Engineer: The target is a VRR-NUC domain-containing protein from Eubacterium.

Target sequence: MLEKELEAKLRDAVKQQGGRAYKFTSPGNAGVPDRLVVFPEGKIGFIELKQPGKKPTKNQMLQMNRLTALGCRVYLLDSCARIPYVLEDTQSGLWPIYRWGLHGAL

Starting nanobody, numbered sequentially along the chain: EVQLVESGGGLVQPGGSLRLSCVGSGRGFRNFIVGWYRQAPGQEPEFLARITSAGYTTYADSVKGRFTISRDLAKSTVYLQMDYLKPEDTAVYYCNAANGILLEEAWGQGTQVTVSS

Backbone model:
Amino acid sequence: MLEKELEAKLRDAVKQQGGRAYKFTSPGNAGVPDRLVVFPEGKIGFIELKQPGKKPTKNQMLQMNRLTALGCRVYLLDSCARIPYVLEDTQSGLWPIYRWGLHGAL
Amino acid sequence: EVQLVESGGGLVQPGGSLRLSCVGSGRGFRNFIVGWYRQAPGQEPEFLARITSAGYTTYADSVKGRFTISRDLAKSTVYLQMDYLKPEDTAVYYCNAANGILLEEAWGQGTQVTVSS
Repeated sequence: MLEKELEAKLRDAVKQQGGRAYKFTSPGNAGVPDRLVVFPEGKIGFIELKQPGKKPTKNQMLQMNRLTALGCRVYLLDSCARIPYVLEDTQSGLWPIYRWGLHGAL
Repeated sequence: EVQLVESGGGLVQPGGSLRLSCVGSGRGFRNFIVGWYRQAPGQEPEFLARITSAGYTTYADSVKGRFTISRDLAKSTVYLQMDYLKPEDTAVYYCNAANGILLEEAWGQGTQVTVSS
């Protein structure tokens, strides 16, 4: 799957859930995640898009780790199958980061 | 893949204190956000506290002021200090580690805390 196809599917899924997806840039700060998704009540996620099998650059990993350390939700998205989980986690607020372990006893 | 082992649970009297430990192993654990949850029988899991790799913390209102989460990156360990314990704190306590960049999540097996006279 090409990165453009993944981006289009991400954008559509975000819109269907009432959010907006923006291209994110920070002049002078190479490697920031290239997408910002915003949902109602100010829920925000940073997303780095990659073709399957491609890895972030060293600068991209540095910026993603910095944002994560400050408490932001940051994701590497390399497949359409991960989109529902990423958007659900982005919207979960301050509580569970992922919902995979919440369907039964912990 | 990350693996977690909780310890430090046990029986304690009301008003007492207990310190839980969550030891993490595996690649990149130091970059995971780590949190504590608890579950009493017949109840939904309850978020308690989380801590980022940079040490920023968030607490549930129900435990703010009584519980303190901390992290020792060198020891790959996250702690939950629980003070002024009440019978309603009785539950199985779980640590959770999550990393959105890797889209990974891990849970420990849980440690029982019982607050009773």

Analyst: Nothing here comes from an assay; every structure and every effect on binding is a model's prediction.

Engineer: Quick check on Y56F, I101L and E104W together in the nanobody: gain, loss, or wash?

Analyst: A predicted loss. In the starting design, binder Y56 rests on target L70, and binder E104 grazes target Y98. In CDR3, binder I101 nestles among target M61, M64, N65 and V74, with a backbone hydrogen bond to V74. The mutant cannot be placed reliably, so no single substitution takes the blame. The starting design remains the template, the best design so far.

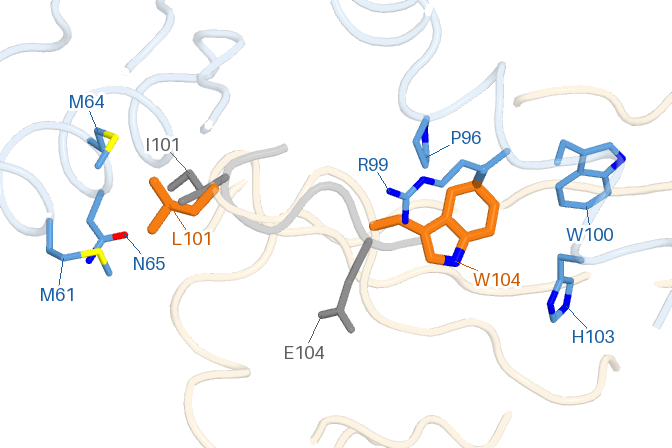
Binder I101L and E104W near target M61, M64, N65 and W100, with old side chains gray, new ones orange and target residues blue. Throughout, dashed lines are the polar contacts of just the one model drawn; the text goes by what most predictions agree on, which may be fewer bonds.

Engineer: Would N99K bind more weakly than the template, or more strongly?

Analyst: More weakly, the model predicts. Binder N99 in CDR3 has no stable contact with the target, and the mutant has no dependable pose, so contacts don't explain the loss. Asparagine may help shape the loop.

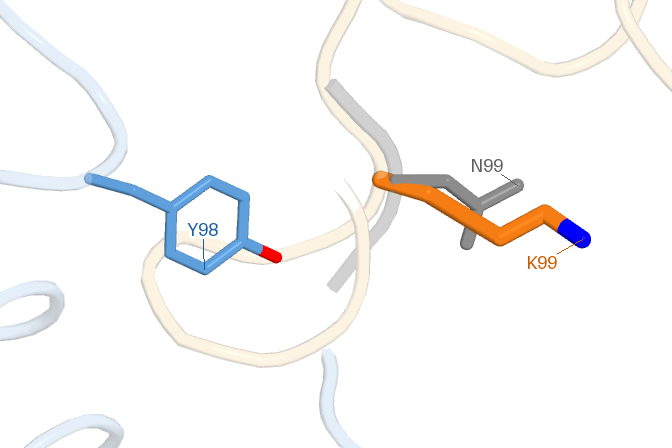
Binder N99K, laid onto the template's pose, near target Y98.

Engineer: Should G100T be avoided?

Analyst: Not necessarily; it is predicted to be neutral. Binder G100 only brushes the target strand of V74, Y75 and L76. Threonine lies against Y75, hydrogen-bonds to the V74 backbone and pairs its own backbone with L76. The pose shifts and binder L102 reaches target M61, but binder I101 loses its backbone bond to target V74. These changes may cancel, and the template stays.

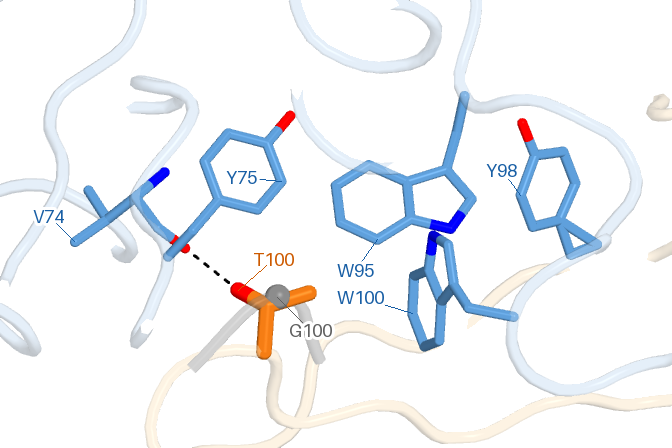
Binder G100T beside target V74, Y75 and W95.

Engineer: Is S53K with N99Y expected to keep, gain or lose binding?

Analyst: It is expected to lose binding. Binder S53 in CDR2 only skims target A69, and binder N99 has no steady partner. The mutant's placement is uncertain. Another loss on replacing N99 fits a role in loop shape, though S53K could also be responsible.

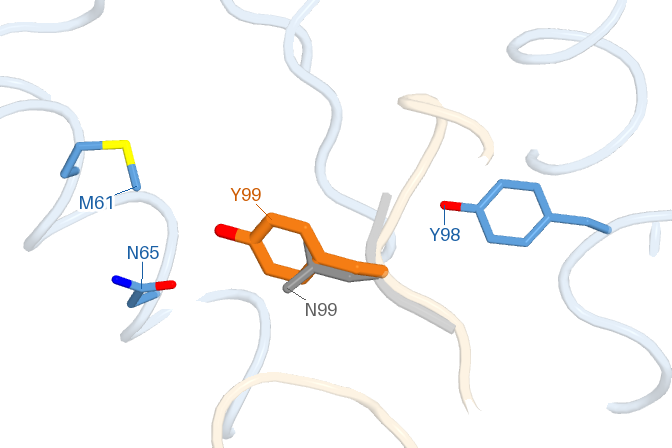
Binder N99Y, laid onto the template's pose, near target M61, N65 and Y98.

Engineer: N31Y, Y56W and A98I: gain, loss, or wash?

Analyst: A computed loss. Binder N31 in CDR1 lightly touches target N65 and T68, while binder Y56 and A98 sit against target L70 and I97, respectively. Each substitution adds bulk, so crowding is plausible, but there is no trustworthy pose to show it.

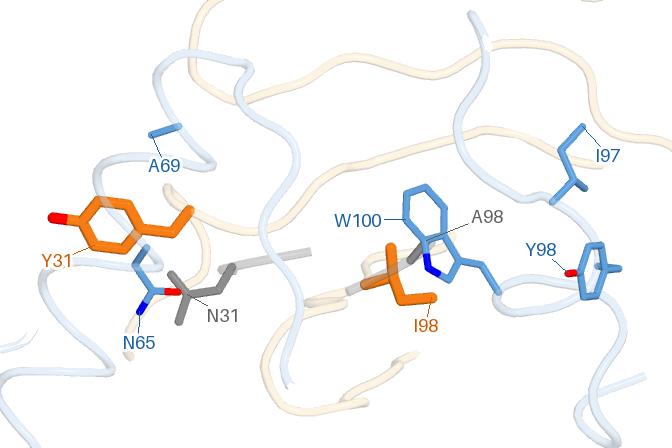
Binder N31Y and A98I with target N65, A69, I97 and Y98.

Engineer: Would E104T bind more weakly or more strongly than the template?

Analyst: Probably neither; the predictions are roughly equal. Binder E104 in CDR3 hardly reaches target Y98, and threonine finds no lasting contact. The negative charge seems to contribute little, and the template keeps E104.

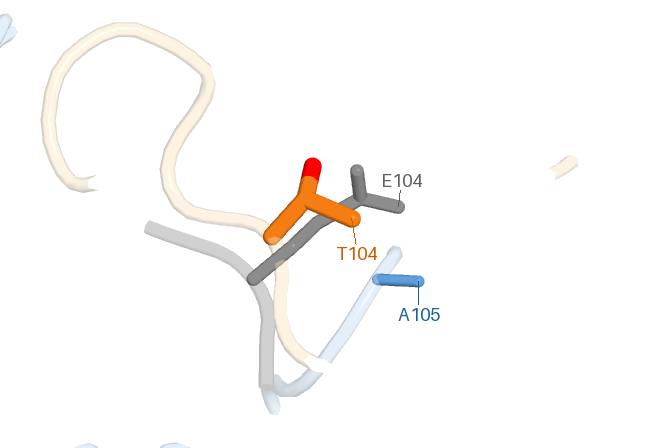
Binder E104T near target A105.

Engineer: Should E105Y be avoided?

Analyst: Not necessarily; modelled binding is about the same. Glutamate and tyrosine at this CDR3 position both lean on target Y98. The aromatic ring finds no additional partner, which may be why it brings no advantage. It is not carried forward.

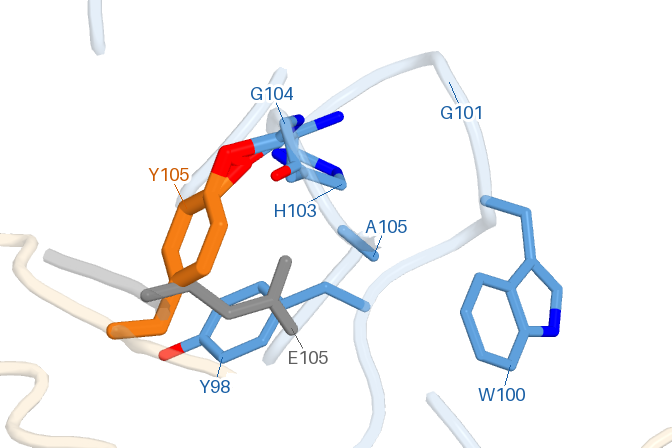
Binder E105Y with target Y98, W100 and H103.

Engineer: Does G100P with E105D keep, gain or lose binding?

Analyst: It is predicted to lose binding. In the template, binder G100 skirts the target strand at V74 to L76, and binder E105 meets target Y98. The mutant has no convincing pose. Proline restricts the backbone and lacks an amide hydrogen, which could be awkward beside a strand, but this pair doesn't isolate its effect.

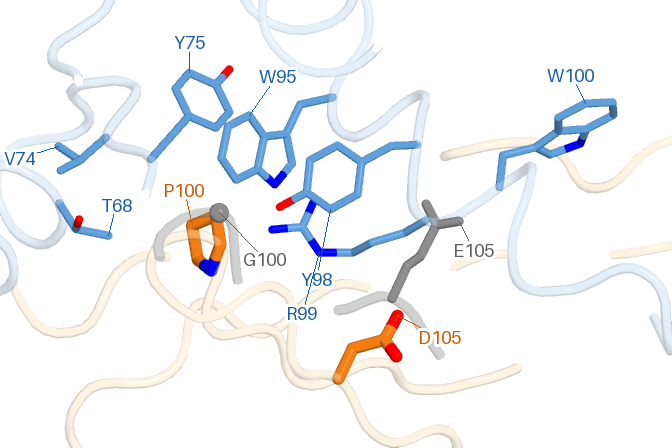
Binder G100P and E105D with target V74, Y75, W95 and Y98.

Engineer: Quick check on T52L: gain, loss, or wash?

Analyst: A predicted loss. Binder T52 in CDR2 sits against A69 on a target helix and hydrogen-bonds to its backbone. Leucine is larger and has no hydroxyl, so it probably suits that polar spot poorly, though the mutant's binding position is unresolved.

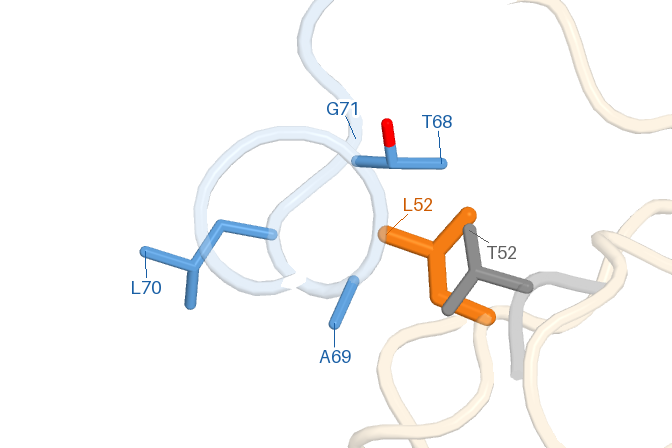
Binder T52L beside target T68, A69, L70 and G71.

Engineer: Would G100N be weaker than the template, or stronger?

Analyst: Roughly equal, by prediction. Where glycine made only glancing contact, asparagine lies against target Y75 and W95 and hydrogen-bonds to target R99. Binder I33 also reaches target W95, and binder L102 reaches target M61. As with threonine, however, binder I101 loses its backbone bond to target V74, perhaps offsetting the additions. The template is unchanged.

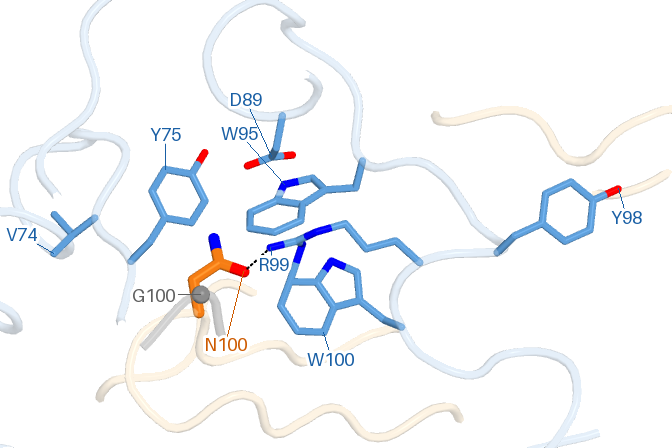
Binder G100N among target V74, Y75, W95 and R99.

Engineer: Should the combination of S53Y, A54G and Y56L be avoided?

Analyst: Yes, predicted binding drops. In the template's CDR2, A54 rests on target A69, S53 grazes it, and Y56 covers target L70. Removing the alanine methyl and the ring at position 56 could weaken that patch, but without a reliable pose the cause stays open.

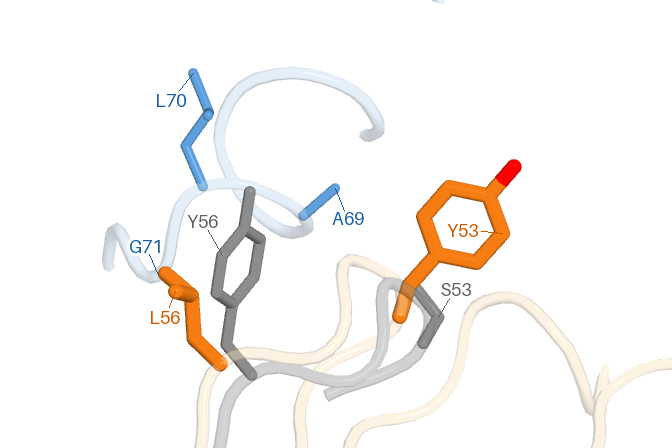
Binder Y56L and S53Y beside target A69, L70 and G71.

Engineer: Is I33V with L102F expected to keep, gain or lose binding?

Analyst: It is expected to gain by a large margin, and it becomes the template. Binder L102 only skimmed target R82, whereas phenylalanine settles against the hydrophobic target residues M61 and L76. In CDR1, the shorter V33 retains just a light touch on target T68. Binder I101 gives up target M61 and N65 but adds a backbone hydrogen bond with target L76, and binder L103 picks up target Y75. The new ring may seat CDR3 better along the strand, although the two substitutions are not tested separately.

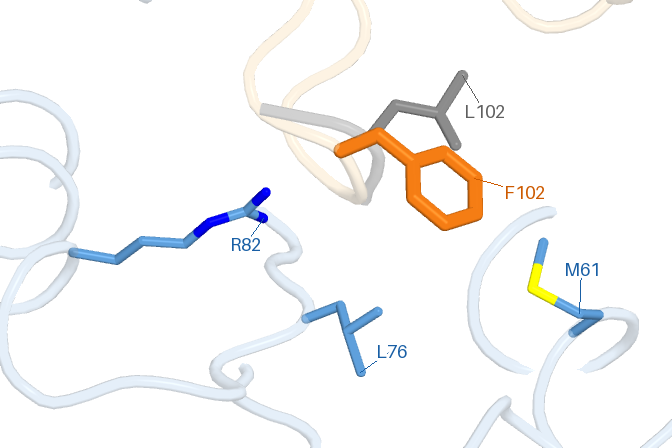
Binder L102F with target M61, L76 and R82.

Engineer: L103F on this template: gain, loss, or wash?

Analyst: A predicted gain, and it is carried forward. Binder L103 contacts target Y75, R82, V86 and Y98. Phenylalanine keeps Y75, R82 and V86 and trades Y98 for Y85, while binder I101 regains target N65. A broad, flat ring probably fills the space between the target's strand and helix better.

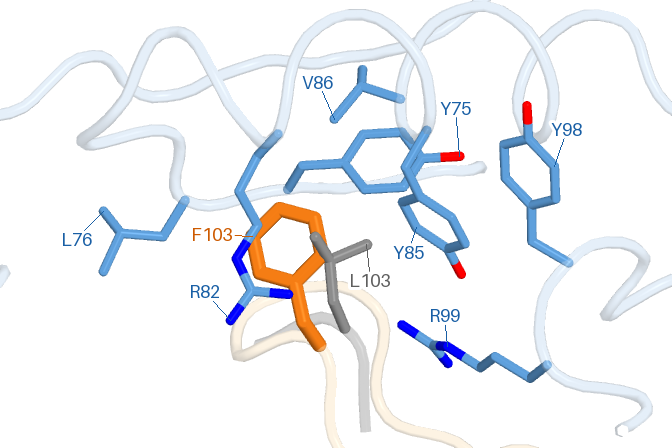
Binder L103F among target Y75, R82, Y85, V86 and Y98.

Engineer: Would I101W with E104V bind more weakly than the template, or more strongly?

Analyst: Far more weakly, according to the model. Binder I101 fits against target M64, N65 and V74, and its backbone pairs with V74 and L76. Binder E104 has no steady contact. No credible pose emerges for the mutant. Tryptophan may be too large to allow the backbone pairing, though E104V could contribute.

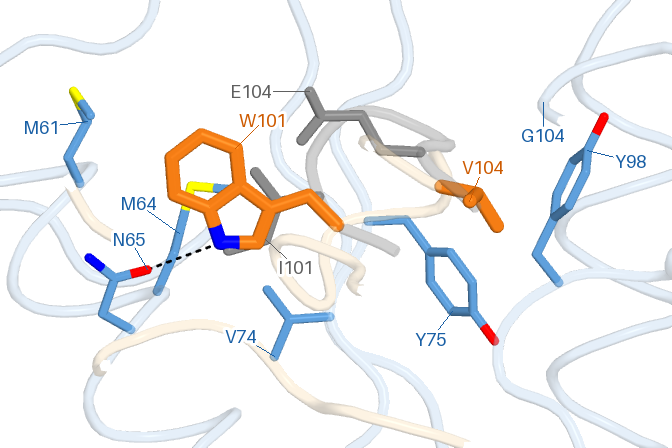
Binder I101W and E104V with target M61, M64, N65, V74 and Y98.

Engineer: Should N99R with F103Q be avoided?

Analyst: Yes, computed binding falls sharply. Binder N99 still has no stable partner, but F103Q swaps the ring lying against target Y75, R82, Y85 and V86 for a polar amide. Lost hydrophobic contact is a plausible cause. However, the mutant cannot be placed with confidence, and the earlier mutants replacing N99 also fare poorly.

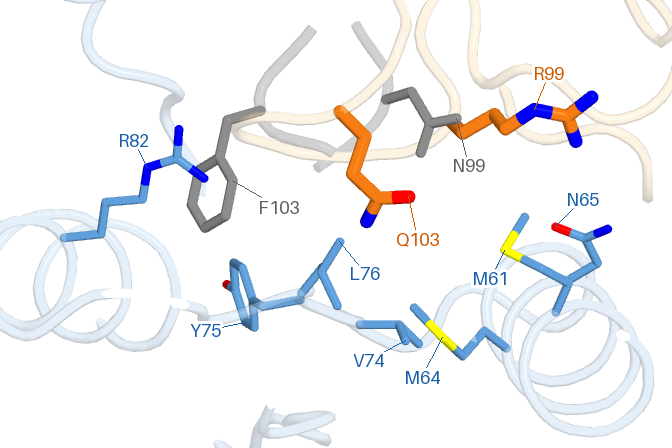
Binder F103Q and N99R with target M61, N65, Y75 and R82.

Engineer: On the current template, is G100T expected to keep, gain or lose binding?

Analyst: It is expected to keep about the same binding. Threonine again replaces glycine's faint contacts with a hydrogen bond to the target V74 backbone and contact with target Y75, and here it also meets target W100. Binder I101 keeps its backbone bonds but loses target N65. The contacts don't clearly explain the lack of gain, and the template stays.

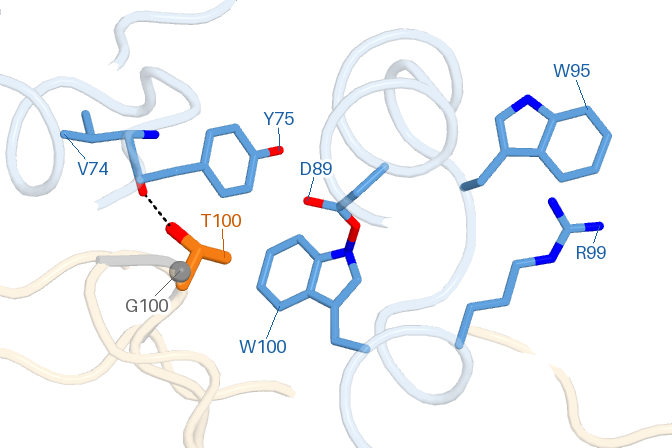
Binder G100T with target V74, Y75, W95 and W100.

Engineer: T58K, G100T and E105D together: gain, loss, or wash?

Analyst: A modelled gain, and all three enter the template. Binder T100 bonds to the target V74 backbone and rests on target Y75. In CDR2, K58 just reaches target G93, where T58 had no steady contact. Binder D105 gives up the glutamate's faint contacts with target P96, R99 and W100, and binder I101 leaves target N65. Since G100T alone is neutral, one or both companions seem to matter, though their contacts don't show why.

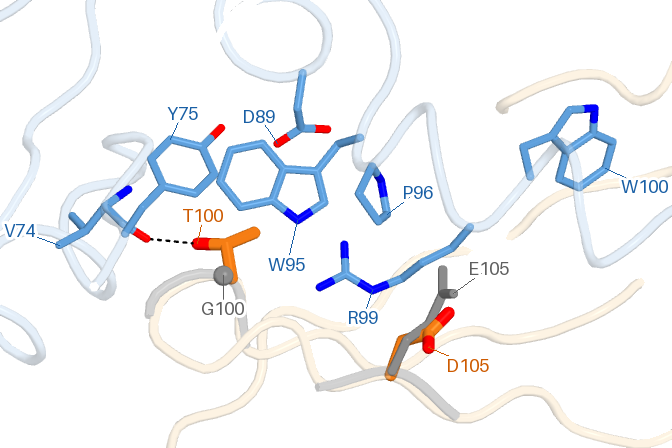
Binder G100T and E105D with target V74, Y75, P96, R99 and W100.

Engineer: Would the reversion T100G be weaker than this template, or stronger?

Analyst: Weaker, the model predicts, so T100 stays. Glycine loses the hydrogen bond to target V74 and the close fit against target Y75. Target L76 also exchanges binder F102 for F103 as a partner. Threonine therefore appears to help alongside binder K58 and D105, despite being neutral in the earlier templates.

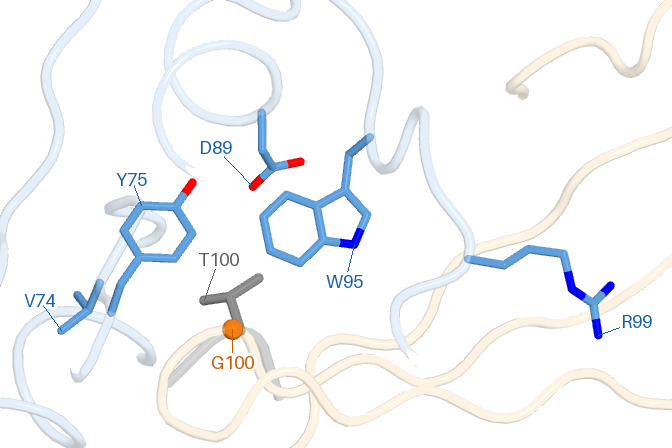
Binder T100G beside target V74, Y75 and W95.

Engineer: Which design is best overall?

Analyst: The one carrying I33V, T58K, G100T, L102F, L103F and E105D. It is predicted to bind far better than the start, with a confidently modelled interface.

Its sequence: EVQLVESGGGLVQPGGSLRLSCVGSGRGFRNFVVGWYRQAPGQEPEFLARITSAGYTKYADSVKGRFTISRDLAKSTVYLQMDYLKPEDTAVYYCNAANTIFFEDAWGQGTQVTVSS

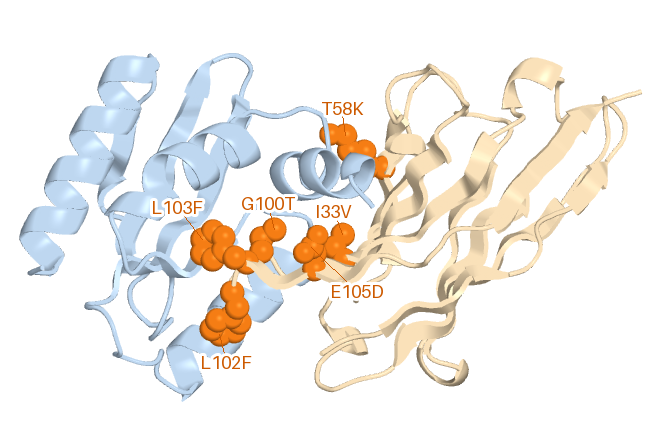
The whole final complex, with the target pale blue, the binder pale orange and side chains that differ from the start as orange spheres.

Engineer: What does this target want from a binder?

Analyst: The predictions favor a CDR3 that hydrogen-bonds along the target strand from V74 to L76 and covers the hydrophobic surface around it. Binder I101 supplies the backbone pairing and sets a branched aliphatic side chain against target M64 and V74. Binder F102, introduced together with V33, lays a ring on target P56, M61 and L76. At binder position 103, phenylalanine is favored over leucine and meets target Y75, R82, Y85 and V86. At binder position 100, threonine adds a bond to the strand, with a predicted benefit only in the design carrying K58 and D105.

Around that core, the predictions favor keeping the binder's small, polar T52 bonded to the target A69 backbone, with binder A54 and Y56 on target A69 and L70. The framework also takes part, including binder Y37, F47 and W107 against the target stretch from L94 to H103.

They argue against T52L and N99K, and suggest leaving binder N99 alone even though it has no steady contact. I101L, I101W, G100P and F103Q are suspect, but appear only in combinations. Extra contacts alone need not improve predicted binding, particularly when the backbone pairing of binder I101 is lost in exchange.